# Substitutions in a minibinder against mimivirus protein L54

The target is uncharacterized protein L54 from Acanthamoeba polyphaga mimivirus, or possibly one domain of it.

Target sequence: MAKYYLIHGVVEDKPEKIVKILSDGYLFASSYSTQQGFSGIPLDYVYFSRLGDVNVFMGGFKFILSTKILYKRSFRYALNWVGSDINRTTKINYRYDNVDKVLDEINTHITNGTYSLSPSIDTLHEIILKKKVNLHRYLVAVSDGNYLTPEITDYLKTNYPNVKILTEIPSSADKLSEILEK

Starting minibinder, 91 residues: MEYTEEELLELIKEALEEARKNPKGDYSEKYKKIVEMISSFSLEQAIKILKQISGDQLEDLFDDIFDDIDDDEISESQMKLMDEIIKEFGI

Structure prediction before any mutation:
């Protein structure tokens, strides 16, 4: 199985917003929050990128999730930025589609250098999940933004004791897997 | 225990409305009841009943059920029935 972790970065990652998300226990699609994002993005989905992608969103507070959720729910993916066009995505249902093959395809796409770097636009693949994503079930790590405070770390240690708190985003899924095994 | 079509639809509508108004709520017991009710019908009858729910709402419901209920809280026969329903509706 290809190693893969889902990353969600928080726009305007003030400590009180992070604690609110953690206390809610879910990442919600923007239709349930006041999150600022790309114009015209479908409001009913939570957007994820792959751990290891180089893009402008690497600087903020990150939620890092396992792929376990992809084997419990349908999801959509694209090998390029989705933008406002949901029709560019492919719907995958784990019950009759091969999730492992999808993740291998994404990893191959990135490895073959079809990834492009843009200071203003992430042009890589995206995996999107409808409505909300349960953090208590799927969160495996968080990565420091500019605002990792004792409030956040104390909250995580108390309410998410198995979640790893990282001072920087690992450069690859293999590196994160090594850290989580410790 | 036997359930009616009306009871199933009412509980589904209630769960969807509550989750819309309070998406942070804990609905796991209600979702377990919905799975139990669906499982009391044959596959053919369950499909006929669930066609009365919009595809988007049904997708939301099933996503919430599987997010909130552990795998060991759903029997293999219940899971198989749910799998066939998911396939039928393309959700």

The target site includes strand residues Tyr26, Phe28, Lys91, Lys130 and Lys132, loop residues Tyr32, Arg73, Arg95 and Lys131, and helical Arg137. The binder meets it with helix 4, part of helix 5 and several loops. Below, residues are the binder's unless marked as the target's.

All structures and effects on binding are computed, not measured. Each round alters the template, meaning the best design so far.

## Round 1: asparagine in place of Asp68, glutamine in place of Ile69

What do two amides do at the end of helix 4?

Prediction: The rank is about the same, and the template stays. Asn68 gives up aspartate's hydrogen bonds to target Tyr26 and Arg137, while Gln69 picks up a backbone bond to that arginine, perhaps compensating.

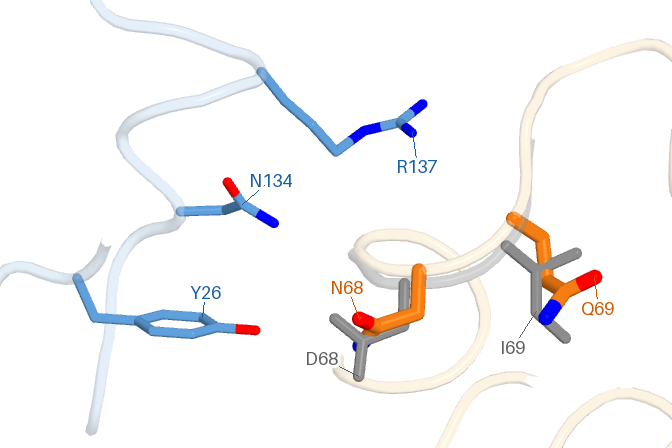
Positions 68 and 69 near target Tyr26, Asn134 and Arg137, with old side chains gray, new ones orange and target residues blue. In every panel, a dashed line is a polar contact in that particular model; the discussion ignores those that don't recur across predictions.

## Round 2: glycine in place of Asp64, lysine in place of Asp83, valine in place of Ile91

How does the binder fare with fewer acids?

Prediction: It ranks far lower, and the set is dropped. Asp64 and Asp83 form salt bridges with target Lys131 and Arg95 in the template, whereas the variant cannot be placed reliably. Lost charge pairing or glycine loosening helix 4 could be responsible.

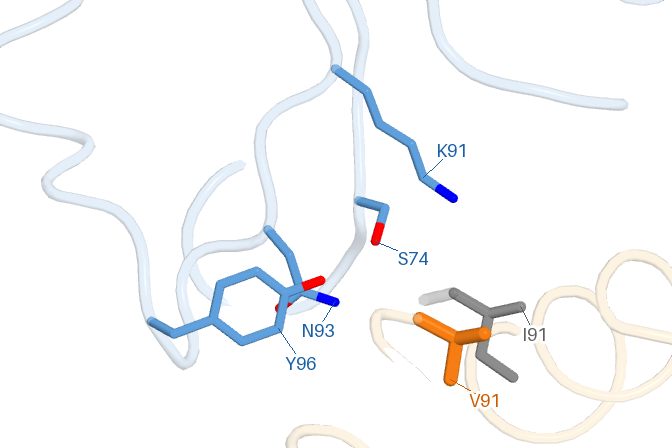
Valine in place of Ile91, near target Asn93 and Tyr96.

## Round 3: glutamine in place of Gly25, lysine in place of Asp83, alanine in place of Ile86, valine in place of Ile91

What comes of altering helix 5 and two loops?

Prediction: Predicted affinity is higher, and this becomes the template. Val91 extends the terminal backbone bonding from target Asn93 to target Arg95 and Tyr96. Ala86 still rests against that arginine, Lys83 loses the salt bridge to it, and position 25 stays off the interface. No single substitution can take the credit.

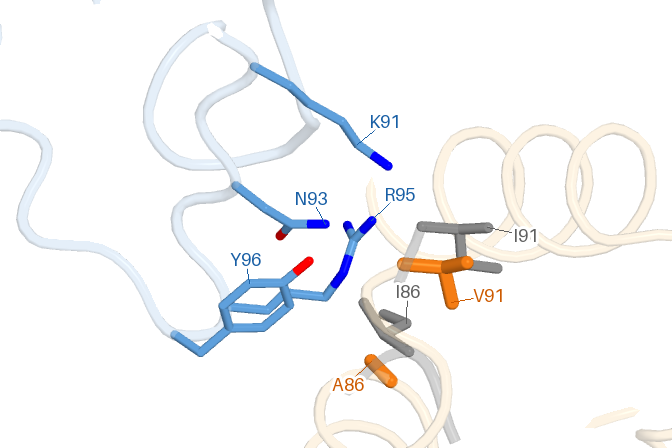
Valine in place of Ile91 and alanine in place of Ile86, near target Asn93, Arg95 and Tyr96.

## Round 4: alanine in place of Lys30, glutamate in place of Lys48, proline in place of Asp70

Does replacing three charged residues matter?

Prediction: The variant comes out ahead, and all three carry forward. Positions 30 and 48 make no lasting target contact, and Pro70 gives up a salt bridge to target Arg137, which Asp67 and Asp68 take over. A stiffer loop or a more negative binder may suit this basic site.

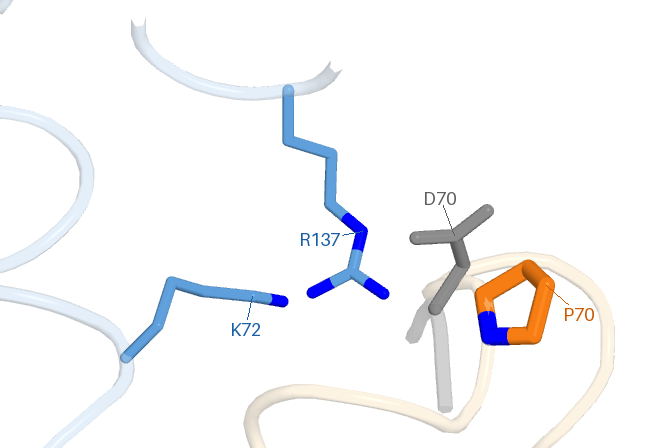
Proline in place of Asp70, with target Lys72 and Arg137.

## Round 5: tyrosine in place of Arg20, leucine in place of Pro23, lysine in place of Asp60, glutamine in place of Ala86

How do these scattered changes add up?

Prediction: The design falls far behind and is discarded. No dependable binding arrangement emerges. In the template, Arg20 and Pro23 lie against target Tyr32, Ala86 touches target Arg95, and Asp60 pairs with target Lys130. Lys60 would plausibly repel that lysine, though the other changes may contribute.

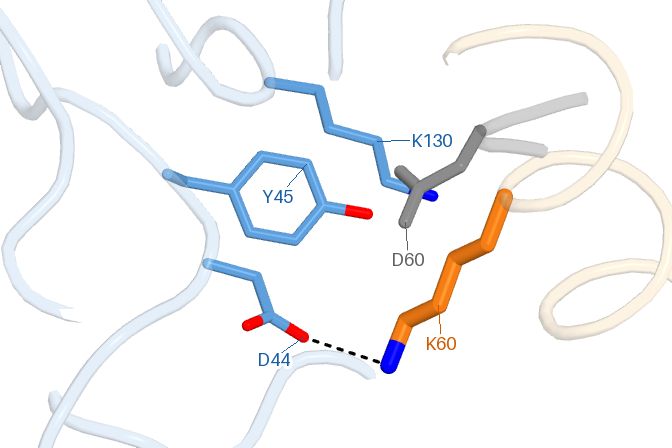
Lysine in place of Asp60, with target Asp44, Tyr45 and Lys130 and the old binder overlaid on the new pose.

## Round 6: glutamate in place of Lys21, lysine in place of Gln25, asparagine in place of Lys83

What happens when surface charges shift?

Prediction: Modelled affinity hardly moves, so the template stands. Asn83 hydrogen-bonds to target Arg95, which lysine only grazes, but bonds to target Ser74 disappear elsewhere, possibly cancelling the gain. Positions 21 and 25 remain outside the interface.

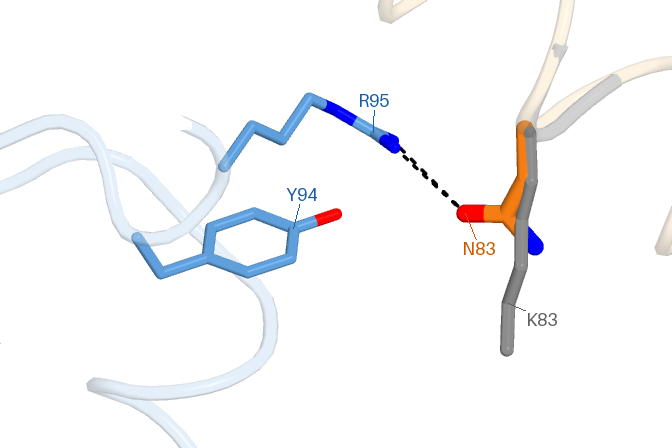
Asparagine in place of Lys83, near target Tyr94 and Arg95, with the old binder overlaid.

## Round 7: aspartate in place of Lys83, isoleucine in place of Val91

What does restoring two starting residues do?

Prediction: The pair ranks slightly higher and enters the template. Asp83 regains its salt bridge with target Arg95, while Ile91 keeps a backbone bond only to that residue. The charge pairing may narrowly outweigh the lost bonds.

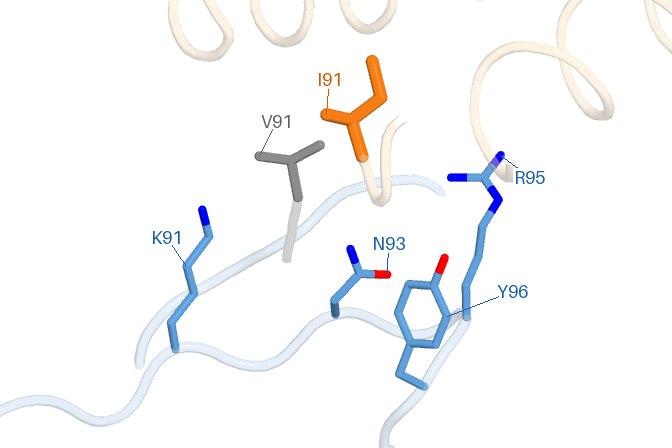
Isoleucine in place of Val91, near target Asn93, Arg95 and Tyr96.

## Round 8: lysine in place of Ala30, asparagine in place of Asp83

How does a less negative binder compare?

Prediction: Predicted affinity is lower, and neither substitution is kept. Asn83 offers target Arg95 a hydrogen bond instead of a salt bridge, and position 30, on helix 2, still has no stable partner. Weaker electrostatic attraction is a possible cause.

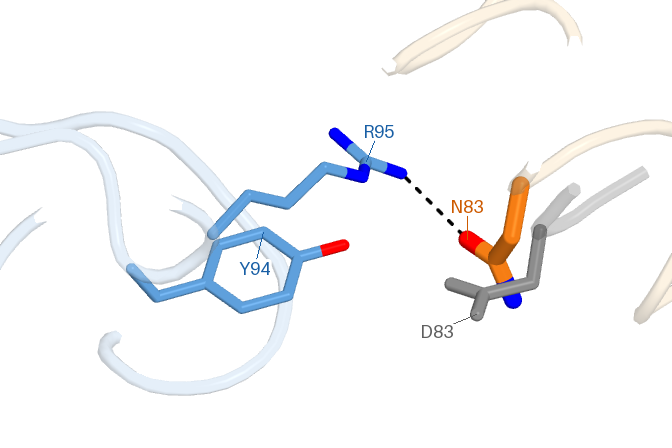
Asparagine in place of Asp83, beside target Tyr94 and Arg95.

## Round 9: serine in place of Met1, glutamine in place of Glu73, tyrosine in place of Leu81, valine in place of Ile91

What if both termini, a loop and helix 5 change?

Prediction: The result is roughly level, leaving the template unchanged. Positions 1, 73 and 81 do not engage the target before or after. Val91 keeps the backbone bond to target Arg95, suggesting that either branched side chain serves.

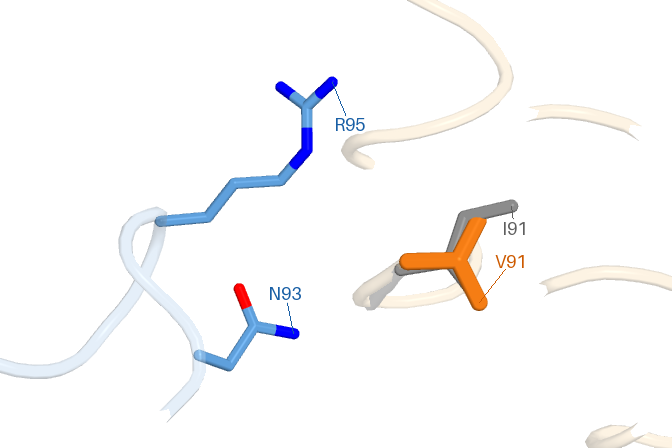
Valine in place of Ile91, beside target Asn93 and Arg95.

## Round 10: tyrosine in place of Glu59, tryptophan in place of Asp68, proline in place of Ile91

What do aromatics on helix 4 and a terminal proline bring?

Prediction: The variant ranks far lower and is set aside. Its position on the target is uncertain. The template's Glu59 and Asp68 pair with target Lys91 and Lys132, which neutral rings cannot do through salt bridges. Proline might also disturb the backbone bond to target Arg95.

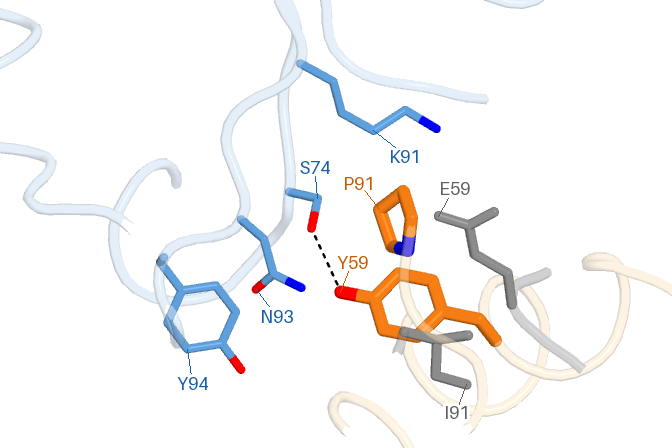
Proline in place of Ile91 and tyrosine in place of Glu59, near target Ser74, Lys91 and Asn93, with the old binder overlaid.

## Round 11: phenylalanine in place of Asp60, lysine in place of Asp83, valine in place of Ile91

How does a ring at position 60 fare alongside two familiar substitutions?

Prediction: Computed affinity is far lower, and the template holds. No trustworthy pose is found. Lys83 and Val91 merely undo round 7's slight gain, which points to Phe60. It probably fails by replacing the salt bridge to target Lys130 with a nonpolar ring.

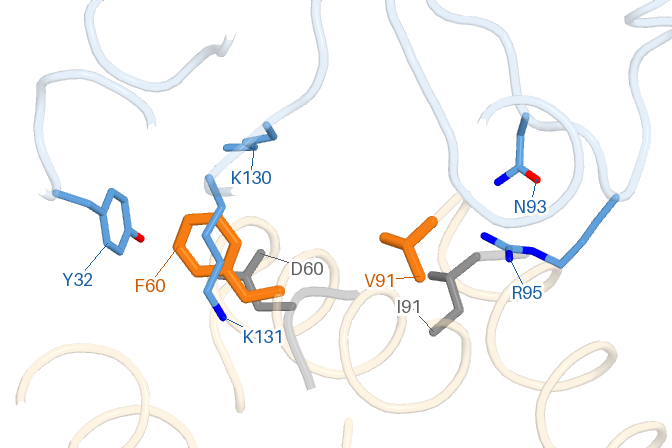
Phenylalanine in place of Asp60 and valine in place of Ile91, with target Arg95, Lys130 and Lys131.

## Round 12: glycine in place of Asp64, glutamine in place of Asp68

What follows when these helix 4 positions turn neutral?

Prediction: The pair comes out far behind and is not kept. Gly64 loses salt bridges to target Lys131 and Lys132. Gln68 still hydrogen-bonds to target Tyr26 but loses its own bridge to target Lys132. Since round 1 tolerates an amide at 68, glycine is the likelier cause.

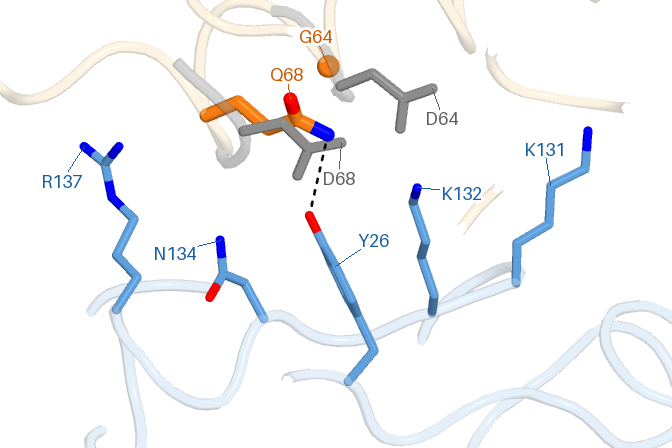
Glutamine in place of Asp68 and glycine in place of Asp64, near target Tyr26, Lys131 and Lys132.

## Round 13: glycine in place of Gln25, lysine in place of Glu48, aspartate in place of Pro70

What is the effect of these three reversions?

Prediction: They rank lower, so the template remains. Asp70 recovers its bridge to target Arg137, but Asp63 loses one to target Arg73. Positions 25 and 48 stay clear of the target, so contacts alone do not settle the cause.

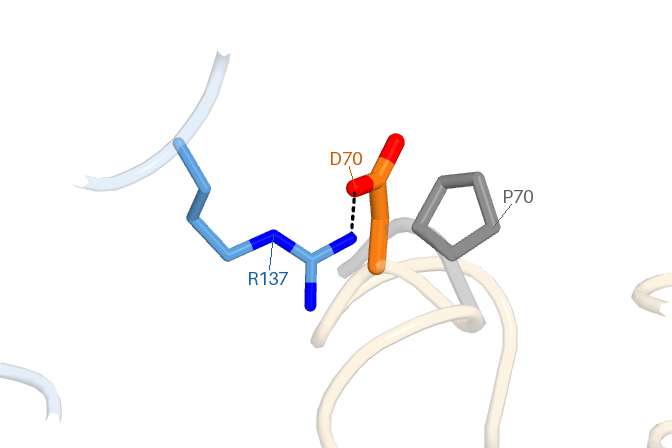
Aspartate in place of Pro70, near target Arg137, with the old binder overlaid.

## Round 14: isoleucine in place of Glu17, alanine in place of Met79, lysine in place of Asp83, valine in place of Ile91

Do changes to helices 1 and 5 and the terminus shift the rank?

Prediction: It is about even, and nothing carries forward. Lys83 loses the bridge to target Arg95, perhaps offset by Val91's added backbone bonds to target Asn93 and Tyr96. Positions 17 and 79 have no persistent target partner.

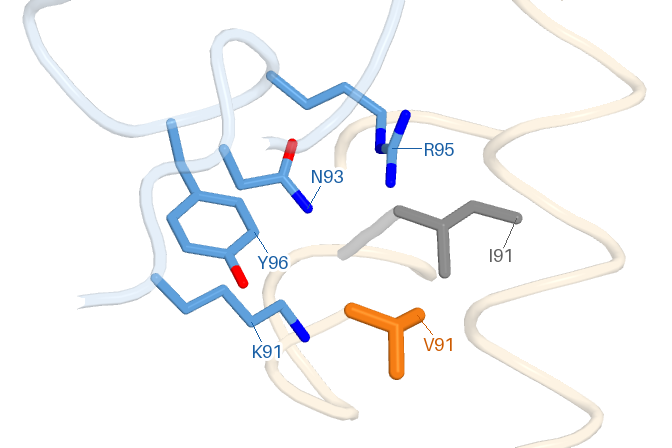
Valine in place of Ile91, with target Asn93, Arg95 and Tyr96.

## Round 15: glutamine in place of Asp60, threonine in place of Asp67

How do uncharged polar side chains compare with these helix 4 acids?

Prediction: Expected affinity is far lower, and both are dropped. Gln60 loses the bridge to target Lys130 and only brushes target Lys131. Thr67 keeps its backbone bonds and gains new packing, but loses target Arg73 and Tyr138 as partners. Polarity alone seems insufficient here.

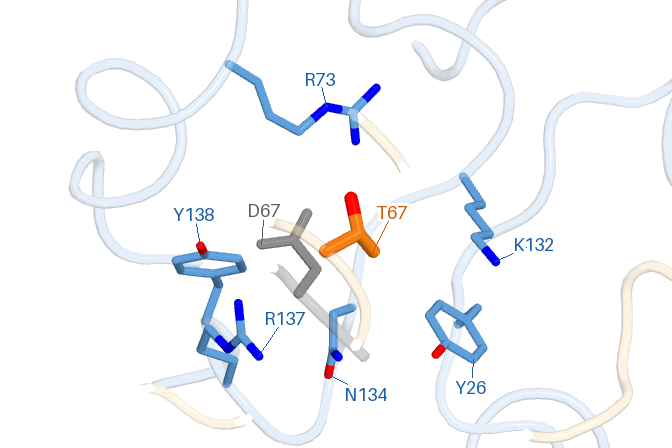
Threonine in place of Asp67, among target Tyr26, Arg73, Lys132, Asn134, Arg137 and Tyr138.

## The resulting design

The best design is the round 7 template: MEYTEEELLELIKEALEEARKNPKQDYSEAYKKIVEMISSFSLEQAIEILKQISGDQLEDLFDDIFDDIPDDEISESQMKLMDEIAKEFGI

It ranks far higher than the start, with moderate confidence in its predicted interface. It carries Gln25, Ala30, Glu48, Pro70 and Ala86. None holds a steady target contact, so their benefit is presumably indirect.

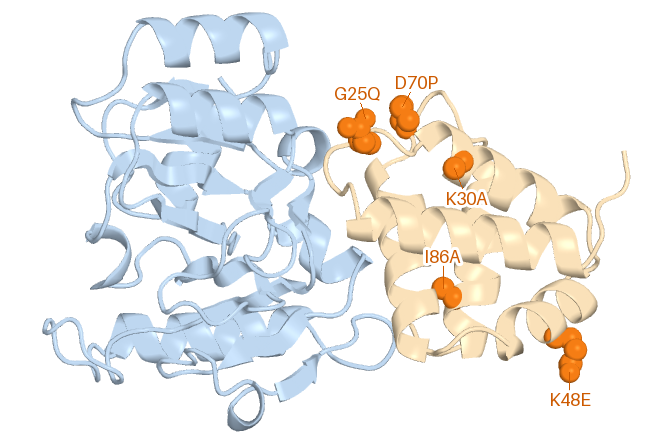
The final complex, with the target pale blue, the binder pale orange and side chains that differ from the start as orange spheres.

## What this target wants

The predictions favor an acidic face on helix 4. Glu59 pairs with target Lys91, Asp60 with target Lys130, Asp63 and Asp67 with target Arg73, and Asp64 with target Lys131 and Lys132. Asp68 meets target Tyr26 and Lys132, although asparagine is tolerated there alongside Gln69.

Around this face, Arg20 rests on target Tyr32, and Pro23 and Lys24 on target Phe28. Position 83 shows at most a mild preference for aspartate, and position 91 bonds through its backbone as either isoleucine or valine.

The predictions also favor keeping Ala30, Glu48 and Pro70 together. Above all, they favor leaving helix 4's acids in place: every large drop includes trading at least one for glycine, an aromatic, lysine or a neutral polar residue.